Antibody Fv substitutions against a Bordetella DUF1488 family protein

Target, a DUF1488 family protein from Bordetella: MFDETARFSPNPKGVAFAFDDRGGDPCVGWVSVDALAELMGKDLSQSEALAAYEKHFCRIHAIVERKISVSQGSRVFVEDLFGA

Starting Fv, with heavy and light chains each numbered sequentially: VH: EVQLQESGPSLVKPSQTLSLTCSVTGDSVTKHARSWIRKFPGNKLEYMGYIARDGSAGYHPSLKSRISITRDTSKNQHYLQLSSVTTEDTATYYCANPDFEYWGEGTLVTVSA VL: DIVLTQSPATLSVTPGDSVSLSCRASQSVAGLLHWYQQKSHESPRLLIKYASDLESGIPSRFSGSGSGTDFTLSINSVETEDFGMYFCQQDLFSPLTFGGGTKLEIK

Co-folded model of the target and the binder:
């Protein structure tokens, strides 16, 4: 379930959101507009960034859970989308 | 509509640098991150790395000391360089989009003395 | 590295049979597990993204299921064009890894 209350956050540009992880515990996260633009293949307006999060939330939430589990924070950047 | 095509030598000697080109048609090379994958004899696939829309690159840890992925936007191409090759680098090399919806045809590179 | 173990290594079937191919991850990859087909002398072809999302243009006889560590690709009524290699792939953990493949061959 994506966060219907997700919001655009400036400086740095991204989308902030909250969700329950696989164990039911609350998580907060953030994904950069640049990462969302990578997923969408174009530059994004603020409203397009929110829509991109909604479209890709399963992947974004899974990455947040992974990063938290290895103590790498809860922010998703471009490099987190690629497996290198 | 989108097409990816690898080109480069089919035979490279050990210790040399393997250089491959991926030509992109039907799409801008900067529209998506671009990736290289190789398939070893025996059907083992290995993700090698990417170049992102912003020009930054990331690499498989085992290759990091000898790999480079770059691009030339004016030619709509991206490139793989792998230095100090050994026979263990013999593989079919593919370029692909990051979600792997589009793959090139692949090019077999044999490393042999 | 996340190891994806595919079984069986080879599956011999007659056209018309229904089959299931297994992919097991060494730790949870959530839903970030994807399936590819590769026929002889061809490039890999994406079949399924996110465990169960069928790619455009892929026949509906293909389906995927699973989450976490256990994933299945199912082919309902195998056709002659379906023979070849099938790979699973995860992209939650770096480095991105592929399974060793299952060869689907004619009995």
């Amino acid at each position: 379930m994506f966060d219907e209350t997700a919001r655009f956050s400036p400086n740095p540009k991204g989308v902030a959101f909250a969700f329950d992880d696989r164990g039911g515990d609350p998580c907060v996260g953030w994904v950069s507009v640049d990462a969302l633009a990578e997923l969408m293949g174009k530059d994004l307006s603020q409203s397009e960034a929110l829509a991109a999060y909604e479209k890709h939330f399963c992947r974004i939430h899974a990455i947040v859970e992974r990063k938290i589990s290895v103590s790498q924070g809860s922010r998703v950047f471009v490099e987190d989308l690629f497996g290198a | 509509e989108v097409q990816l095509q690898e080109s480069g030598p089919s035979l490279v000697k050990p210790s040399q640098t393997l250089s491959l080109t991926c030509s992109v048609t039907g799409d801008s090379v900067t529209k998506h991150a671009r990736s290289w994958i190789r398939k070893f004899p025996g059907n083992k696939l290995e993700y090698m790395g990417y170049i992102a829309r912003d020009g930054s690159a990331g690499y498989h840890p085992s290759l990091k000391s000898r790999i480079s992925i770059t691009r030339d936007t004016s030619k709509n191409q991206h490139y793989l360089q792998l230095s100090s090759v050994t026979t263990e680098d013999t593989a079919t090399y593919y370029c692909a989009n990051p979600d792997f919806e589009y793959w090139g045809e692949g090019t077999l590179v044999t490393v042999s003395a | 590295d996340i190891v994806l173990t595919q079984s069986p290594a080879t599956l011999s079937v007659t056209p018309g049979d229904s089959v299931s191919l297994s992919c097991r991850a060494s730790q949870s990859v959530a839903g970030l597990l994807h399936w590819y087909q590769q026929k002889s002398h061809e490039s890999p072809r994406l079949l399924i993204k996110y465990a169960s999302d069928l790619e455009s243009g892929i026949p509906s006889r293909f389906s995927g299921s699973g989450s976490g560590t256990d994933f299945t690709l199912s082919i309902n009524s195998v056709e002659t064009e379906d023979f070849g290699m099938y790979f699973c792939q995860q992209d939650l953990f770096s480095p991105l890894t592929f399974g060793g493949g299952t060869k689907l061959e004619i009995k």

All structures and outcomes here are a computer model's predictions, not measurements.

1. What does heavy Y50W do? Result: The rank is about the same, and the starting design remains the running best. Tyrosine rests against target F82 and A84, tryptophan against target E79 and F82. The larger ring seems only to trade one contact for another.

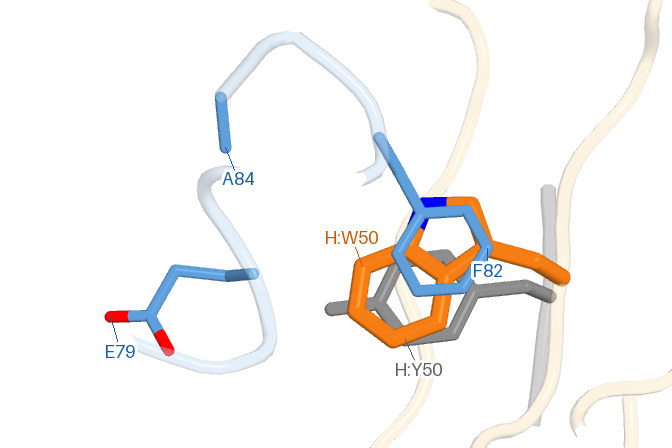
Heavy Y50W, with the old side chain gray, the new one orange, and target E79, F82 and A84 blue. The close-ups each come from a single predicted structure, whose polar contacts are dashed; the description keeps to bonds found in a majority of the models.

2. How do heavy R53N and light L32I fare together? Result: The pair ranks far lower. Heavy R53 lay against target E38 and K42 and formed a salt bridge with target D43, while light L32 touched target R59. The variant cannot be placed reliably. Losing the charge pair is a plausible cause, though neither substitution is tested alone.

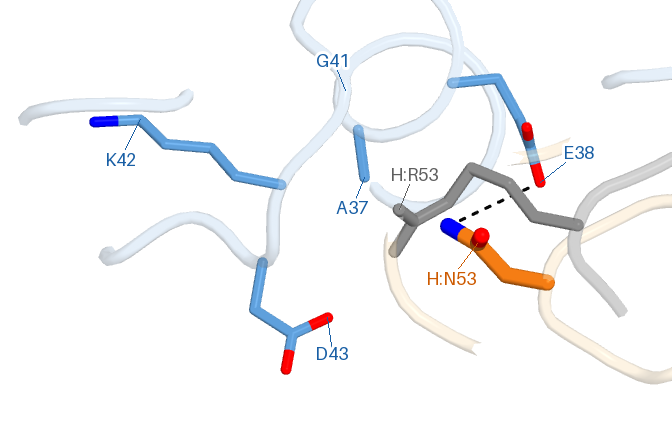
Heavy R53N beside target E38, K42 and D43.

3. What about heavy Y50F with light A30H and P95G? Result: This design ranks far lower, with no dependable pose. Heavy Y50 contacted target F82 and A84, whereas light A30 and P95 only grazed target A62 and G83, respectively. Histidine may crowd the interface, or glycine may loosen light CDR3.

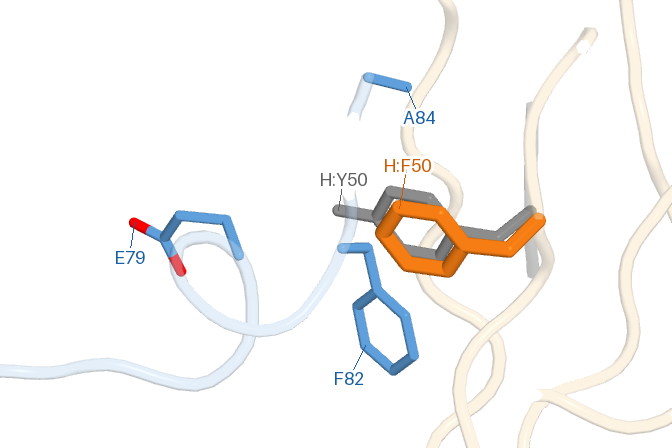
Heavy Y50F laid onto the earlier pose, with target E79, F82 and A84.

4. What happens with heavy Y50R? Result: It ranks higher and becomes the running best. Tyrosine's packing on target F82 and A84 gives way to glancing contacts with target V78, E79, L81 and A84. Meanwhile, light D91 gains contacts with target F82 and G83, and light Y50 hydrogen-bonds to target R59. The benefit may be indirect, with flexible arginine letting the light chain settle better.

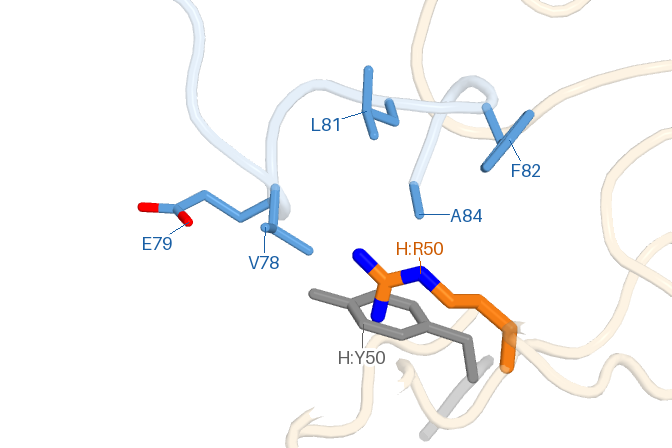
Heavy Y50R among target V78, E79, L81, F82 and A84.

5. Where do light L32V and D91T leave the design? Result: Lower in rank than the running best. Valine keeps the contact with target R59 and adds target C58. Threonine exchanges aspartate's salt bridge to target R59 for a backbone hydrogen bond and loses its contacts with target F82 and G83. Those losses may matter here, but either substitution could be responsible.

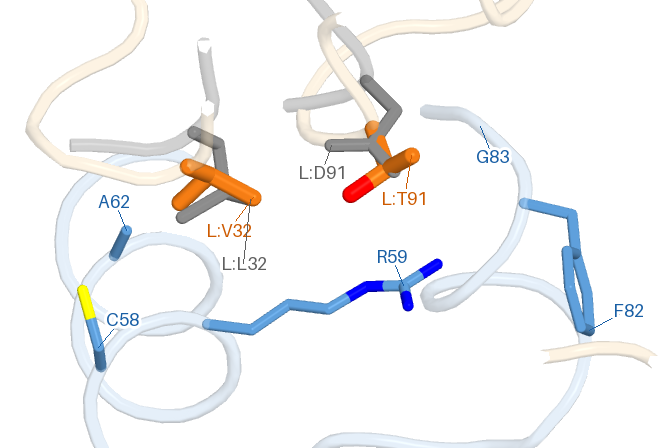
Light L32V and D91T with target C58, R59, F82 and G83.

6. What follows from heavy A52L with light L32R and S94P? Result: A far lower rank, and no trustworthy placement. Heavy A52 skimmed target E38 and V78, light L32 lay against target R59, and light S94 hydrogen-bonded to the target G83 backbone. The new arginine may repel target R59, and proline cannot donate serine's hydrogen bond.

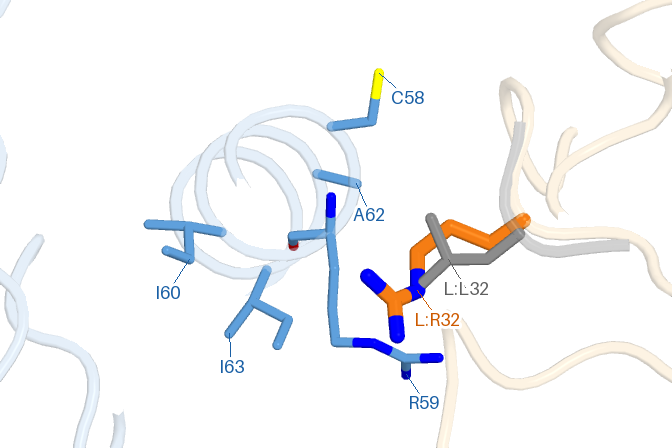
Light L32R laid onto the earlier pose, near target C58, R59 and A62.

7. How do heavy K31S and A52V fare with light F93V and S94A? Result: The design ranks higher, and all four carry forward. Heavy V52 now packs against target E38 and V78, which alanine scarcely reached. Light A94 gives up serine's hydrogen bond but sits against target G83 and A84. Light V93 retains the contact with target R66, while heavy S31 touches target G41 less than lysine did. A closer fit of small nonpolar side chains may explain the shared gain.

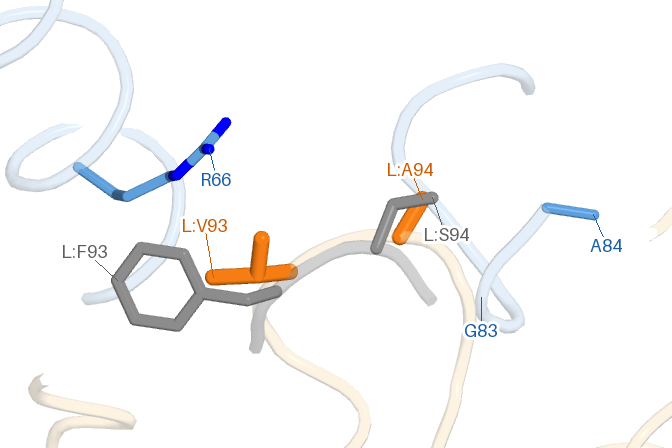
Light S94A and F93V with target R66, G83 and A84.

8. What is the effect of heavy Y59Q with light S28I and P95Q? Result: The variant ranks far lower, and its pose is uncertain. The old contacts explain little: heavy Y59 and light P95 only brushed target A84 and G83, and light S28 had no stable partner. As in round 3, removing proline may disturb light CDR3.

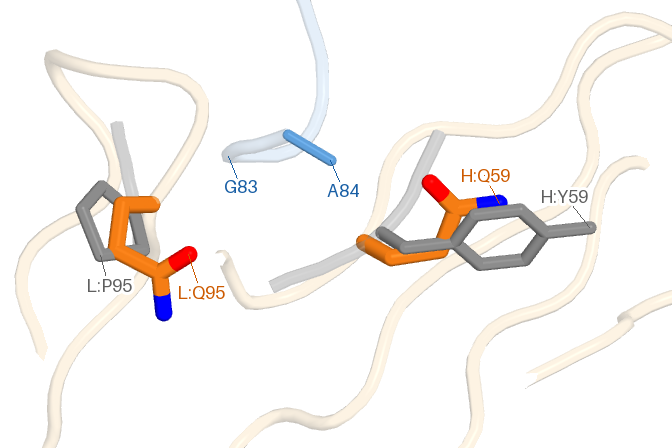
Heavy Y59Q and light P95Q laid onto the earlier pose, with target G83 and A84.

9. What do heavy R50Q, G58W and Y59W do? Result: Together they rank lower. In the running best, heavy R50 hydrogen-bonds to the target L81 backbone and packs against target F82 and A84, but glutamine hardly reaches the latter two. Heavy W58 meets target A84, while heavy W59 finds no lasting contact. The added bulk apparently fails to make up for arginine's reach.

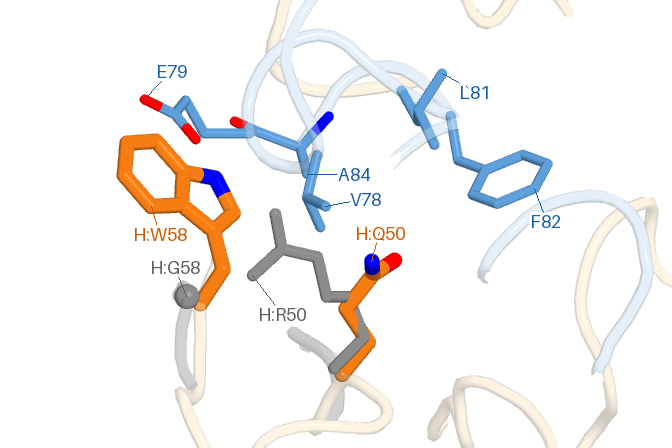
Heavy R50Q and G58W with target L81, F82 and A84.

10. How does heavy G58S with light D91E and L92Y compare? Result: It ranks far below the running best. Heavy position 58 loses a faint contact with target A84, and light E91 preserves the salt bridge to target R59. Light Y92 keeps target A62 and R66 but loses target I63, while light K49 ends up near the like charge of target R59. Tyrosine may fit this helix less well than leucine.

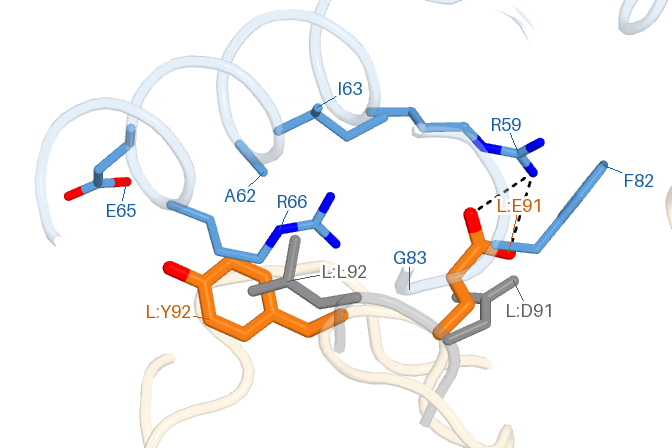
Light L92Y and D91E with target R59, A62, I63 and R66.

11. What comes of heavy R34W and P98L? Result: A higher rank, making this the running best. Heavy L98 keeps proline's contact with target F82 and extends to target E38. Heavy A33 also gains contacts with target E38, and heavy V52 with target F82, suggesting a snugger fit around that ring. Heavy position 34 has no stable target contact before or after, though it could contribute indirectly.

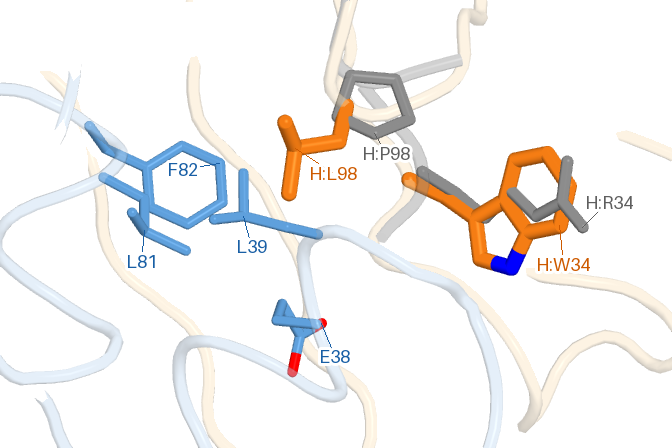
Heavy P98L and R34W with target E38, L39, L81 and F82.

12. What about heavy V52L with light A30S, G31S and V93Y? Result: The combination ranks far lower. Heavy L52 still meets target E38 and V78, but both it and heavy A33 lose target F82. Light Y93 stays against target R66, and the two serines make little or no contact. Leucine may disturb packing that compact valine supports, although its effect is not isolated.

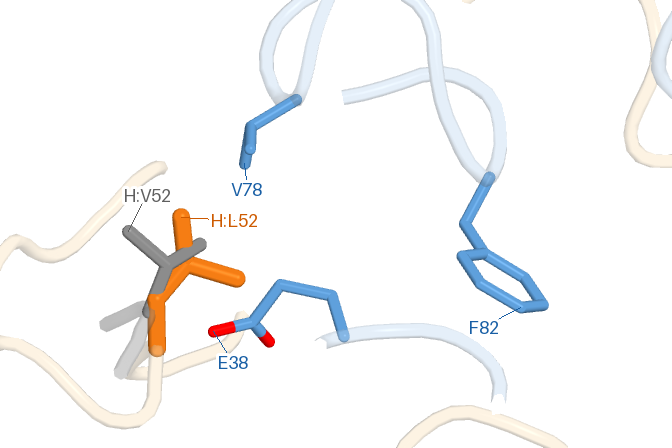
Heavy V52L with target E38, V78 and F82.

13. How do heavy S31F and R53I fare with light L92Y? Result: They rank far lower. Heavy F31 gains packing on target K42, but heavy I53 loses arginine's salt bridge to target D43 and backbone hydrogen bond to target E38. Of leucine's partners, light Y92 retains only target A62. These losses echo rounds 2 and 10, suggesting that heavy R53 and light L92 suit their sites.

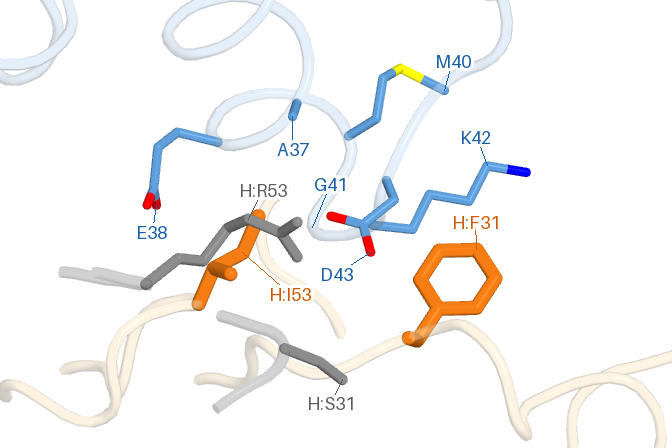
Heavy R53I and S31F with target E38, G41, K42 and D43.

14. What happens with heavy T30S and light D91T and L96I? Result: This set ranks higher and becomes the running best. Light T91 gives up the salt bridge to target R59 and only grazes target L81, F82 and G83. Light I96 stays against target F82, heavy position 30 still has no regular partner, and light Q27 gains a hydrogen bond to target R66. Heavy D99 pairs with target R59 in this design, perhaps making the light-chain acid dispensable. The contacts do not clearly explain the gain, and light D91T also appeared in the lower-ranking round 5.

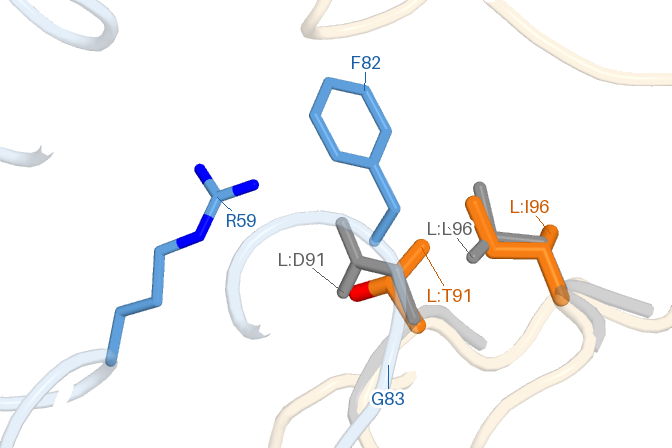
Light D91T and L96I with target R59, F82 and G83.

15. What do heavy L98Y and D99Y with light I96Y bring? Result: A far lower rank, without a reliable pose. Heavy L98 and light I96 both contacted target F82, and heavy D99 supplied a salt bridge to target R59. The tyrosines remove that charge pair and may overcrowd the space around the ring.

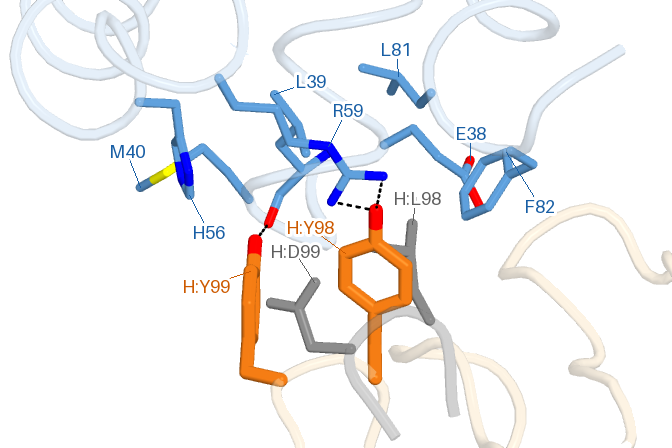
Heavy L98Y and D99Y with target E38, R59 and F82.

16. Where does heavy A33L with light Q27E and L92V land? Result: It ranks far below the running best, and no convincing complex emerges. Heavy A33 fitted against target E38 and F82, light Q27 hydrogen-bonded to target R66, and light L92 spanned target A62, I63 and R66. Leucine may be too large at the first site, or valine too short at the last.

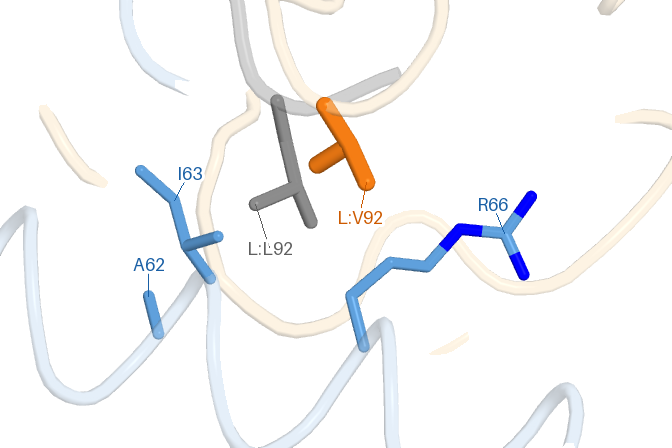
Light L92V with target A62, I63 and R66.

17. What is the effect of heavy S31K and L98E with light A94N? Result: The design ranks far lower and has no settled pose. Heavy S31 only brushed target G41 and K42, and earlier designs tolerated lysine there. Likelier causes are glutamate replacing heavy L98 beside acidic target E38 and nonpolar target F82, or asparagine crowding the place where light A94 met target G83 and A84.

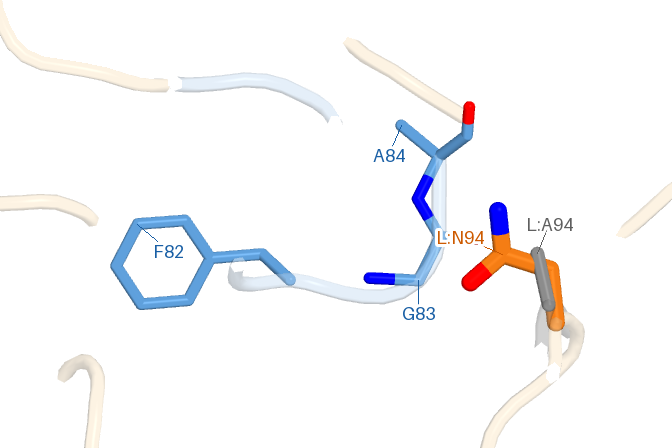
Light A94N with target F82, G83 and A84.

18. How does heavy R50P with light A30L and L92R compare? Result: It ranks far lower and cannot be placed with confidence. Heavy R50 rested on target F82, light A30 grazed target R22 and A62, and light L92 covered target A62, I63 and R66. Proline may distort the heavy-chain backbone, and the new arginine may repel target R66.

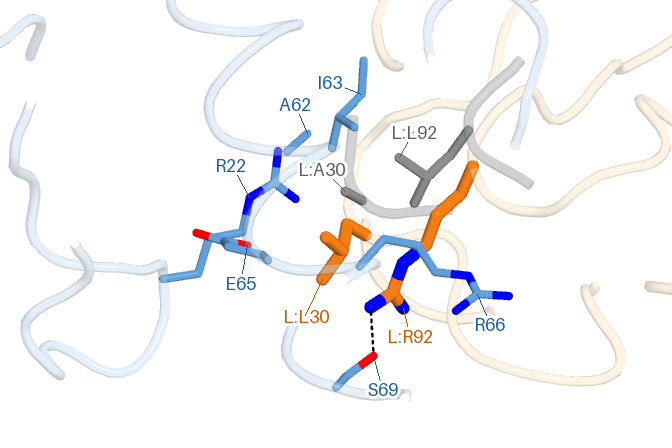
Light L92R and A30L with target R22, A62, I63 and R66.

The overall best is the design from round 14, which ranks far higher than the start and has a confidently predicted interface. It carries heavy T30S, K31S, R34W, Y50R, A52V and P98L, with light D91T, F93V, S94A and L96I.

Final Fv: VH: EVQLQESGPSLVKPSQTLSLTCSVTGDSVSSHAWSWIRKFPGNKLEYMGRIVRDGSAGYHPSLKSRISITRDTSKNQHYLQLSSVTTEDTATYYCANLDFEYWGEGTLVTVSA VL: DIVLTQSPATLSVTPGDSVSLSCRASQSVAGLLHWYQQKSHESPRLLIKYASDLESGIPSRFSGSGSGTDFTLSINSVETEDFGMYFCQQTLVAPITFGGGTKLEIK

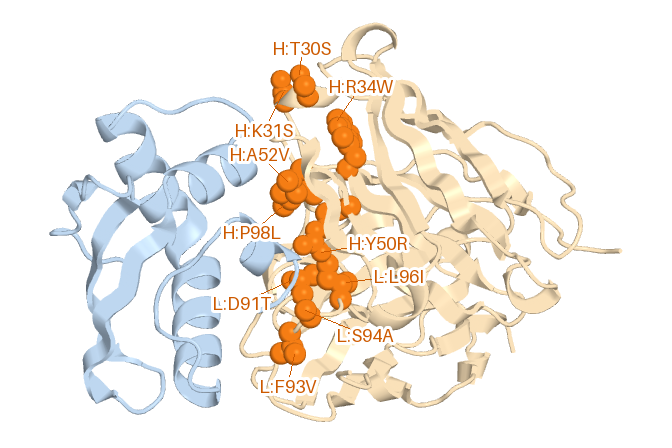
The final complex, with the target pale blue, the binder pale orange, and side chains that differ from the start as orange spheres.

What does this target want from a binder? The predictions favor surrounding target F82 with small to medium aliphatic side chains: heavy A33, V52 and L98, and light I96. Heavy R50 borders the same ring and comes from the only substitution shown to raise the rank alone. Light L92 lies along target A62, I63 and R66, while small light A94 fits against target G83, and both make backbone hydrogen bonds with target A84.

Around this core, the predictions favor complementary charges and hydrogen bonds: heavy R53 with target D43, heavy D99 and light Y50 with target R59, and light Q27 with target R66. They disfavor extra bulk at the aliphatic positions around target F82, like charges beside target E38, R59 or R66, and replacement of heavy R53, light L92 or light P95. These cautions are inferences from rounds that combine several substitutions.